The target is the thiamine biosynthesis protein ThiS from an unclassified Candidatus Omnitrophota organism: MLRHKGFFMEELMKVRINGEDVFLPQGVSLSAIITERKINAQAVVVEYNGVILTREKWKPVVLKENDTLEIVSFVGGG

The starting binder is an antibody Fv: VH: QVQLVESGGGVVQPGGSLRLSCAASGFLFEISYMHWVRQVPGKGLEWVAIIGSRRGSTYYADSVQGRFTISRDNSKKTLFLRMNSLRAEDTAVYYCAKSFGSPFVFDYWGQGTLVTVSS VL: DIQMTQSPSTLSASVGDRVTITCRASQGISNDLAWYQQKPGKAPKLLIYKASSLESGVPSRFSGSGSGTEFTLTITSLQPEDFATYYCQQAYSDPTFGQGTKVEIK

Predicted complex (target, then binder):
């Protein structure tokens, strides 16, 4: 991992999603993550830094280094 | 509906140059890491280069460092690879690929463009 | 560079079979391991990332396990569309791929 740390320091920020480290572009929004991961927005609950957010509150969220997200699916997309 | 379409492959002599293009659609190009990955006939896959999304930072495999230049134009949703000082061992199918979340996990690939370096 | 070695190189199987492909890294890579499927004339397709996480749209008959240096891809009931070549790839450092495992019809 350290061989390309210049690239990582300039381009990425580390965010914890569902207990795992994820390396995201600086300034990426919560809504963009939901879109890029193909998450069914109708079927999940999102907790951002310990606060449960309703879907209308996702759009203004811009992620920062060391933010935490918990994205939990309901049963079977229903 | 993610699409990556490579073009610009062809036959060149050793020492020659080529420029590959990759047209992207169906995803947020401007926040994705973009890559070139190549597959040598009769051999395996080899990662070539990565370019970052916002600042355009680049990082290359040792085998191509100093000869190849990766670049992108976010307004045109296009990725490029300029290849100089081509060698026979650069003969391969060149794939455009993207990653998100894990920089070196390639979640979508194009269909590839063939580069043949032949004397 | 971290070398990735797959076994077997070729595997003959019938529809309905359970198949297992192994991948060994020359040094520890934690769980930074991806699996790809490639059919002739097509690009690779991501199946599994982080050793065991199933990519969206990939059938649940595919699963991955392992950590450190030893990893497996399992197909629990082989389907006709699963005859392909499979590659592992470490994402721990500068990416490297295994040589591939061709799964052929018996």
């Amino acid at each position: 991992m350290l061989r390309h740390k210049g690239f990582f320091m300039e381009e990425l920020m580390k965010v914890r999603i569902n207990g795992e480290d994820v390396f995201l572009p600086q300034g990426v929004s919560l809504s963009a993550i939901i879109t890029e991961r193909k998450i069914n927005a109708q079927a999940v609950v999102v907790e951002y830094n310990g606060v449960i957010l309703t879907r209308e509150k996702w759009k203004p969220v811009v992620l920062k280094e060391n933010d935490t997200l918990e994205i939990v699916s309901f049963v079977g997309g229903g | 509906q993610v699409q990556l379409v490579e073009s610009g492959g062809g036959v060149v002599q050793p020492g020659g140059s080529l420029r590959l293009s990759c047209a992207a659609s169906g995803f947020l190009f401007e926040i994705s890491y973009m890559h070139w990955v190549r597959q040598v006939p009769g051999k395996g896959l080899e990662w070539v280069a990565i370019i970052g999304s916002r600042r355009g930072s680049t990082y290359y495999a040792d085998s191509v460092q100093g000869r190849f230049t990766i670049s992108r134009d976010n307004s045109k949703k296009t990725l490029f690879l300029r290849m100089n000082s081509l060698r026979a061992e650069d003969t391969a199918v060149y794939y455009c690929a993207k990653s998100f979340g894990s920089p070196f996990v390639f979640d979508y690939w194009g269909q590839g463009t063939l580069v043949t370096v032949s004397s | 560079d971290i070398q990735m070695t797959q076994s077997p190189s070729t595997l003959s199987a019938s529809v309905g079979d359970r198949v297992t492909i192994t991948c060994r890294a020359s040094q520890g890579i934690s769980n930074d391991l991806a699996w790809y499927q490639q059919k002739p004339g097509k690009a690779p397709k991501l199946l599994i990332y982080k050793a065991s996480s199933l990519e969206s749209g990939v059938p649940s008959r595919f699963s991955g396990s392992g950590s450190g240096t030893e990893f497996t891809l399992t197909i629990t009931s082989l389907q006709p569309e699963d005859f392909a070549t499979y590659y592992c790839q470490q994402a721990y450092s500068d990416p490297t791929f295994g040589q591939g495992t061709k799964v052929e019809i018996k």

The site includes a target helix bearing H4, F7 and F8, a loop with E11 and L12, a stretch from E20 to V28, and a helix bearing A32 and E36. Binder residues are marked VH or VL and numbered sequentially along each chain; unmarked residues are the target's. Every structure and outcome here comes from prediction, with nothing measured. Each round is compared with the baseline, the best design so far.

What happens with VH F27→W in CDR-H1 and VH S53→P in CDR-H2? The pair is predicted to be damaging. In the baseline, VH F27 grazes E36 and the VH S53 backbone hydrogen-bonds to E11. Proline lacks an amide hydrogen and might break that bond, but the variant cannot be placed reliably, and either mutation could be responsible.

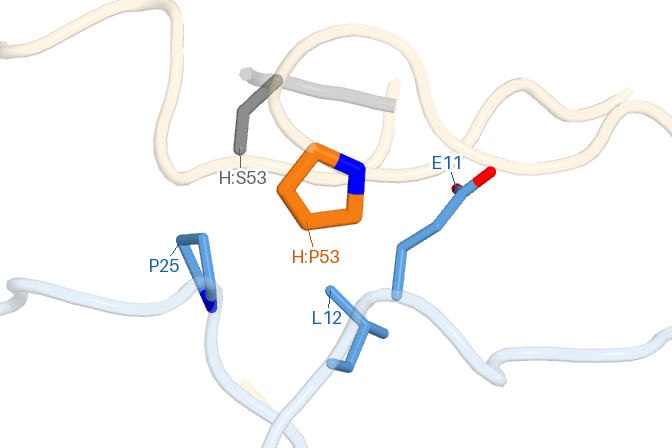
VH S53→P near E11, L12 and P25, with the old side chain gray, the new one orange and target residues blue. The close-ups each come from a single predicted structure, whose polar contacts are dashed; the text follows the consensus of the predictions, so the two can differ.

How does VH F27→W fare alongside VH R55→E? This variant is predicted to bind much more weakly. VH R55 in CDR-H2 originally rests against E10 and bonds to E11 through its backbone. A glutamate might be repelled by both acids, though the complex is too uncertain to show this, and the tryptophan may also contribute.

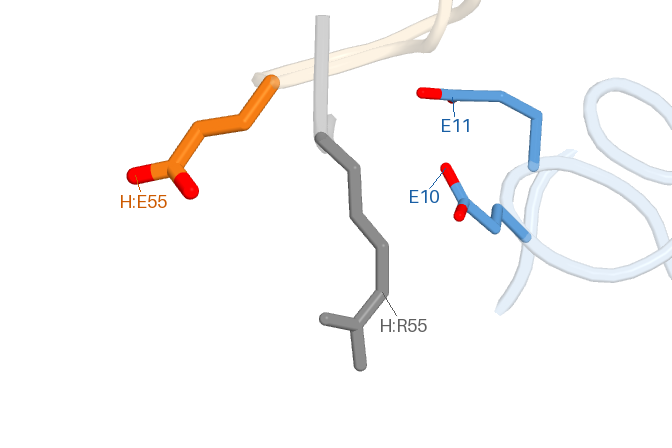
VH R55→E, laid onto the earlier pose beside E10 and E11.

What does VH Y108→P do in CDR-H3? It is predicted to be tolerated, leaving the baseline in place. The tyrosine only brushes K38 and proline makes no lasting contact, so there seems little to lose.

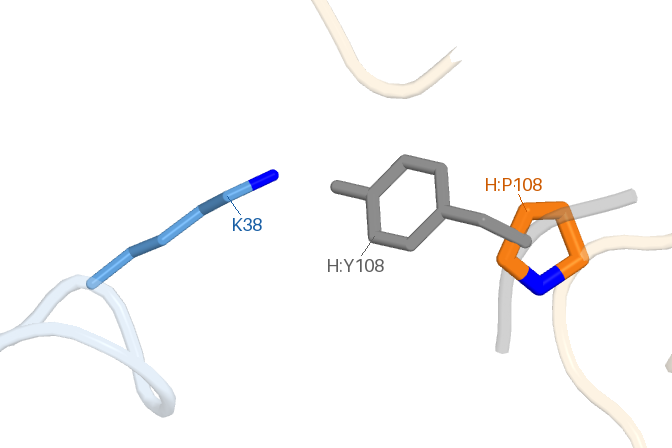
VH Y108→P near K38.

Does a charge at that position, VH Y108→D, make a difference? Predicted binding stays about the same. Aspartate could in principle pair with K38, but it forms no stable contact with the target.

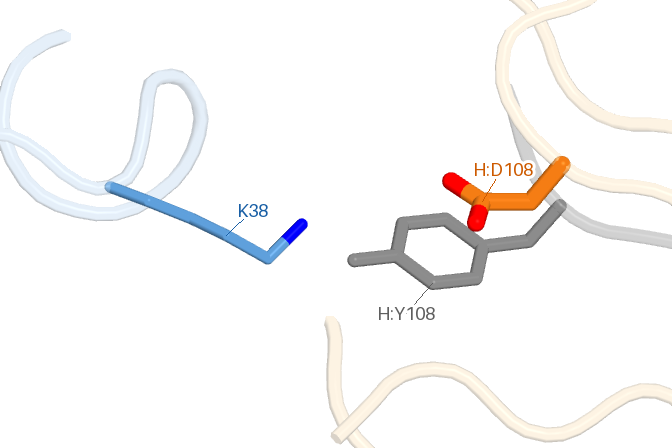
VH Y108→D near K38.

What follows from VH F100→M with VH P103→A, both in CDR-H3? Together they are expected to hurt badly. In the baseline, VH F100 lies against L24, P25 and E36, while VH P103 meets F8, L12 and F23. The variant has no dependable bound structure. Trading two rings for a flexible chain and a methyl group plausibly loosens this hydrophobic packing, though their effects cannot be separated.

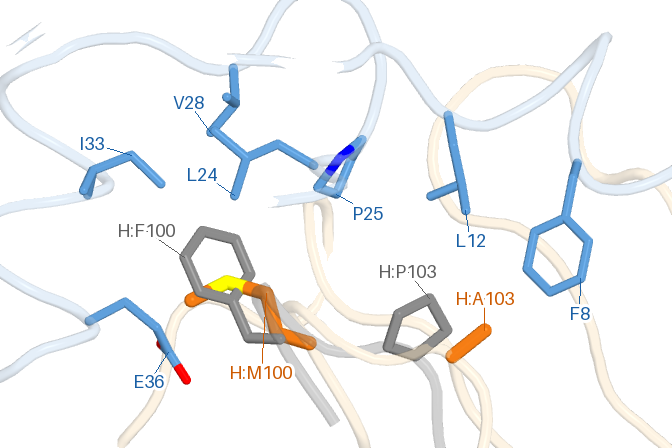
VH F100→M and VH P103→A among F8, L12, L24, P25 and E36.

How do VH Y33→F in CDR-H1 and VH T58→S in CDR-H2 affect the design? They are predicted to be tolerated but are not kept. Without the hydroxyl, VH F33 loses the hydrogen bond to the F23 backbone, yet stays against L12 and P25 and reaches E11. VH position 58 skims F7 either way. Elsewhere, VL D94 gains a hydrogen bond to H4 and VH P103 loses its packing with F23, so gains and losses may cancel.

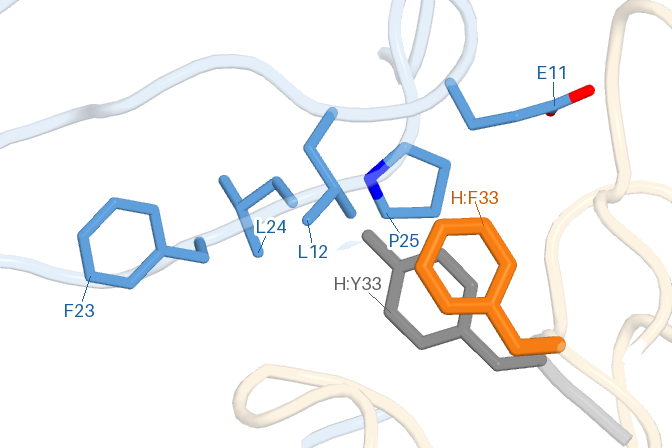
VH Y33→F with E11, L12, F23 and P25.

What about VH R54→D and VH S57→T in CDR-H2? Little change in binding is expected. VH T57 keeps the serine's packing against F7 and E11 and still hydrogen-bonds to E11, but no longer to E10. Backbone bonds to E11 from VH positions 54, 56 and 57 disappear, while VH Y33 picks up F7. This polar network appears to have some slack.

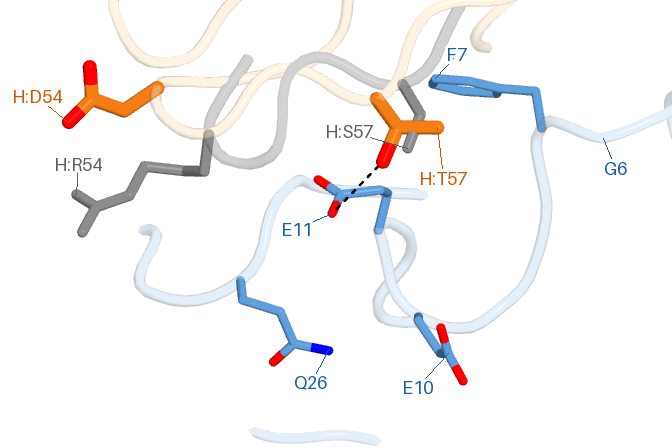
VH S57→T and VH R54→D near F7, E10, E11 and Q26.

What is the effect of VL D94→G in CDR-L3? It is predicted to be tolerated, and the baseline stands. A salt bridge with R3 gives way to a faint contact with H4, suggesting that the bridge contributes little, as is common for charge pairs exposed to water.

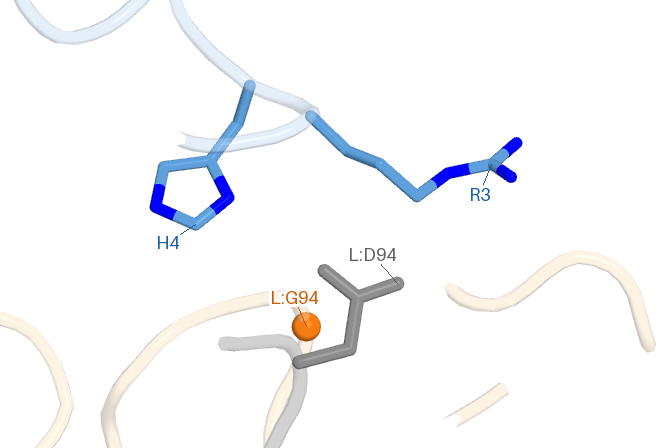
VL D94→G beside R3 and H4.

How does VH K98→R in CDR-H3 compare? Its predicted binding is about level with the baseline's. Arginine preserves the positive charge and the salt bridge with E36, which probably explains the result. Meanwhile, H4 gains a hydrogen bond with VL D94 and loses its packing with VH F104.

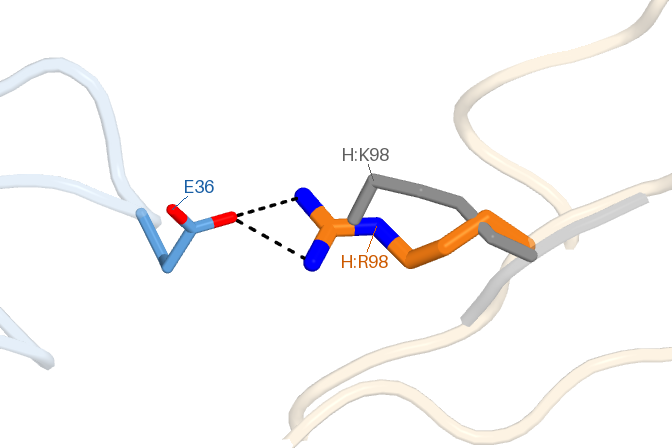
VH K98→R beside E36.

What comes of combining VH Y108→G with VL D94→E? The pair is expected neither to help nor to hurt. Glycine gives up the marginal K38 contact. Glutamate keeps the negative charge but not the R3 salt bridge, merely brushing H4, which gains a hydrogen bond with VH Y59. Both mutated positions again look permissive.

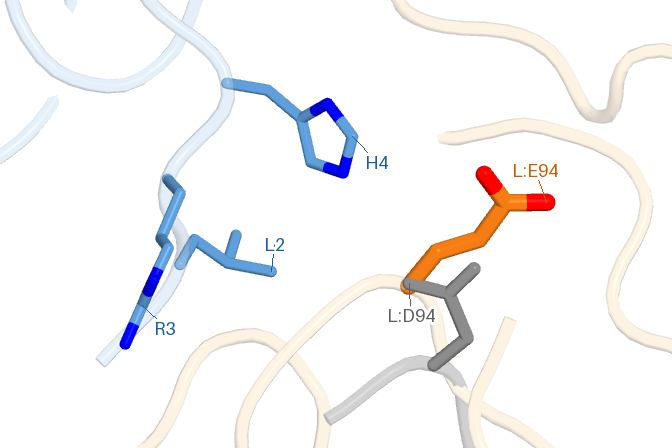
VL D94→E near L2, R3 and H4.

How does the design respond to VH F27→N and VH F104→N? The combination is predicted to be severely damaging, and no trustworthy complex emerges. VH F104 in CDR-H3 originally sits against H4 and F8, where a small polar amide would probably replace an aromatic ring poorly. However, VH F27 is also lost from beside E36, so the cause remains open.

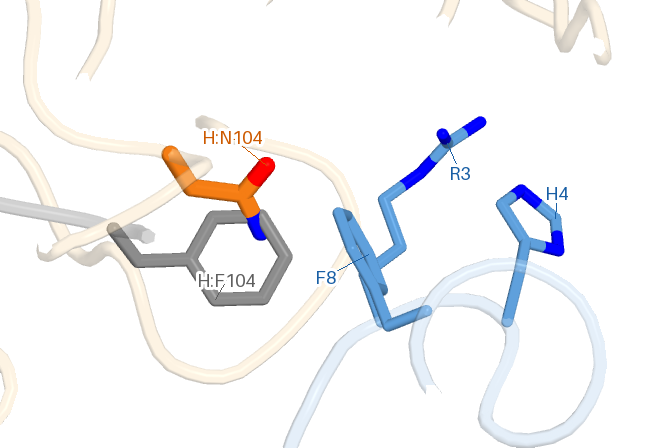
VH F104→N with R3, H4 and F8.

What does VH I31→S do in CDR-H1? It is expected to hurt. Isoleucine makes a hydrophobic contact with V28 that the shorter, polar serine probably cannot supply, although the variant's own contacts are uncertain.

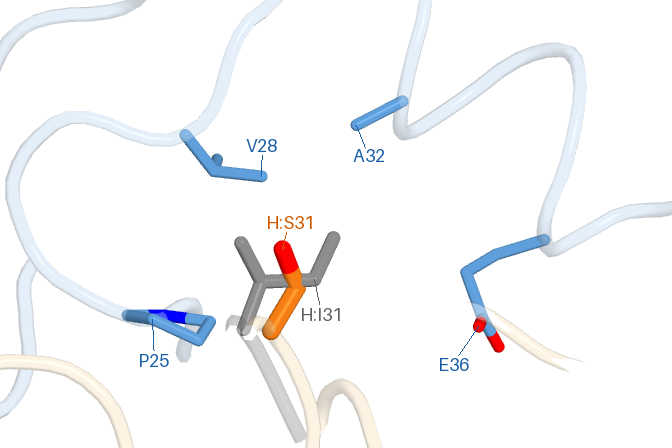
VH I31→S near P25, V28, A32 and E36.

What happens with VH F27→R alone? The design is predicted to bind far more weakly, with no reliable placement on the target. The phenylalanine's light touch on E36 does not explain this. Since every variant with tryptophan, asparagine or arginine here fares worse, the ring may hold CDR-H1 in shape through a close fit within the antibody.

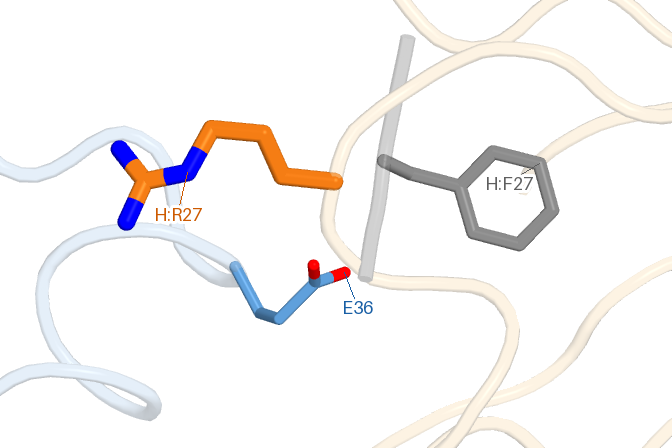
VH F27→R, laid onto the earlier pose near E36.

What about VH G52→L in CDR-H2 with VL D94→G? This design is predicted to bind far more tightly and becomes the baseline, carrying both mutations forward. Where VH G52 only skims F7 and E11, leucine settles against F8 and E11. VH I50 shifts from F7 to F8, and VH Y59 gains packing with F8 and a hydrogen bond to E11, while the backbones of VH S53 and VH G56 release E11. VL G94 gives up the R3 salt bridge and lightly touches M1 and L2.

Because VL D94→G alone changes little, the leucine is the likely driver, perhaps by completing a hydrophobic cluster around F8. The two mutations could still cooperate.

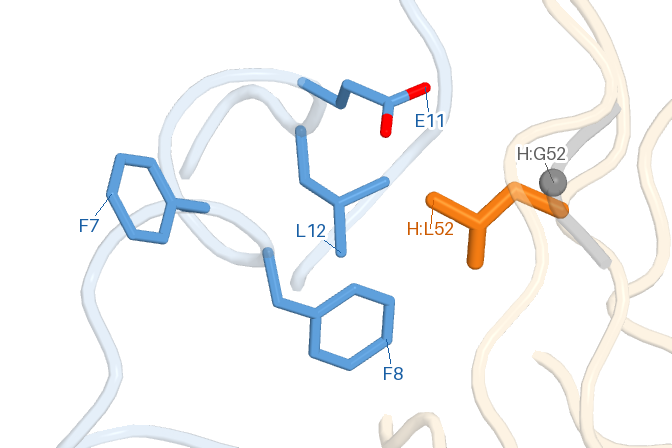
VH G52→L among F7, F8, E11 and L12.

How does the neighboring VH S53→A fare on this baseline? It is predicted to be advantageous and is carried forward. The serine, no longer bonded to E11, scarcely reaches P25, whereas alanine fits against it. A methyl group plausibly suits that nonpolar ring better than a hydroxyl does.

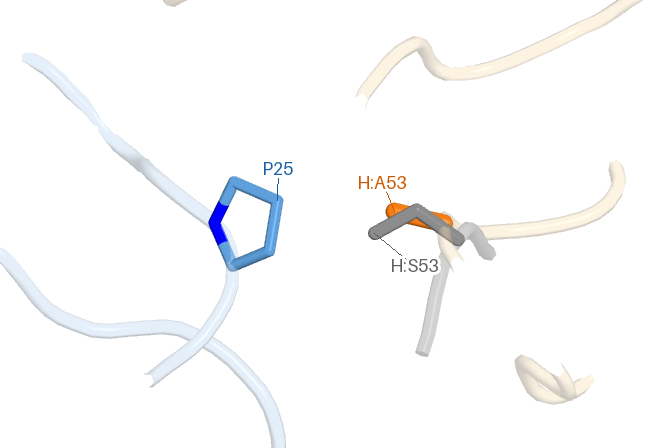
VH S53→A beside P25.

What do VL K50→R in CDR-L2 and VL G94→R in CDR-L3 do? They are predicted to be tolerated, without displacing the baseline. VL R50 turns a glancing contact with E20 into packing and a salt bridge, and VL R94 lies against F7 where glycine only brushes L2 and R3. The added contacts bring no clear benefit, perhaps because arginines are costly to immobilize and strip of water.

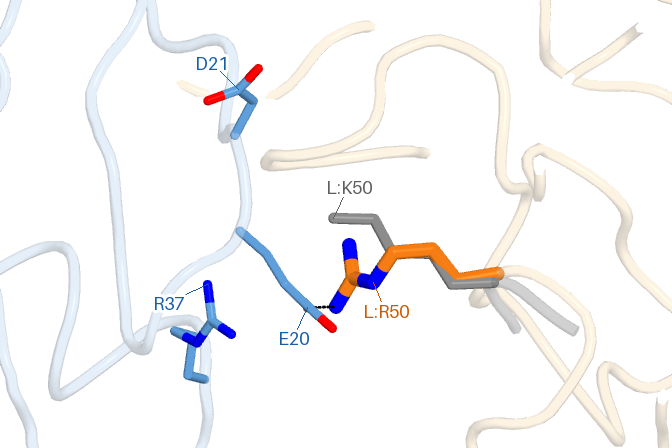
VL K50→R near E20, D21 and R37.

The best design overall carries VH G52→L, VH S53→A and VL D94→G: VH: QVQLVESGGGVVQPGGSLRLSCAASGFLFEISYMHWVRQVPGKGLEWVAIILARRGSTYYADSVQGRFTISRDNSKKTLFLRMNSLRAEDTAVYYCAKSFGSPFVFDYWGQGTLVTVSS VL: DIQMTQSPSTLSASVGDRVTITCRASQGISNDLAWYQQKPGKAPKLLIYKASSLESGVPSRFSGSGSGTEFTLTITSLQPEDFATYYCQQAYSGPTFGQGTKVEIK

It is predicted to bind far more tightly than the starting Fv, with moderate confidence in the modelled interface.

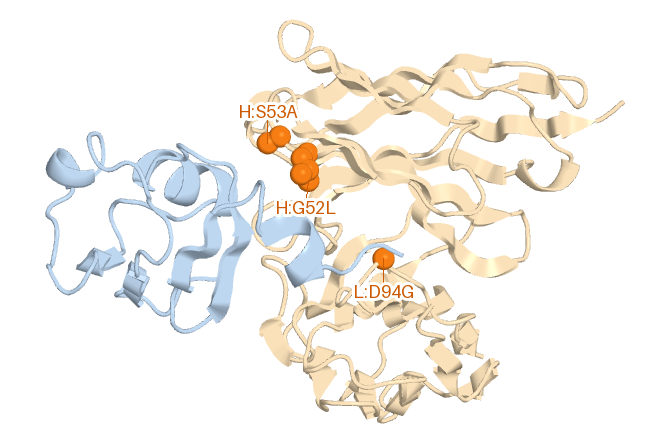
The whole final complex, with the target pale blue, the binder pale orange and side chains that differ from the start as orange spheres.

Against this target, the predictions favor nonpolar side chains around two patches. F8 is surrounded by VH I50, VH L52, VH Y59 and VH F104. The stretch from F23 to V28 takes a small alanine at VH 53, isoleucine at VH 31, aromatic rings at VH 33 and VH 100, and proline at VH 103. Polar contacts accompany this packing: hydroxyls at VH 57 and VH 59 bond to E11, the VH G101 backbone pairs with that of F23, and either lysine or arginine at VH 98 meets E36. VH 108 and VL 94 accept varied side chains, and a salt bridge to R3 or E20 appears to add little.

The predictions also favor keeping VH F27 despite its slight contact, and avoiding a small polar residue at VH 31. On the less certain evidence of paired mutations, they argue against proline at VH 53, an acid at VH 55, and removing the rings at VH 100, VH 103 and VH 104.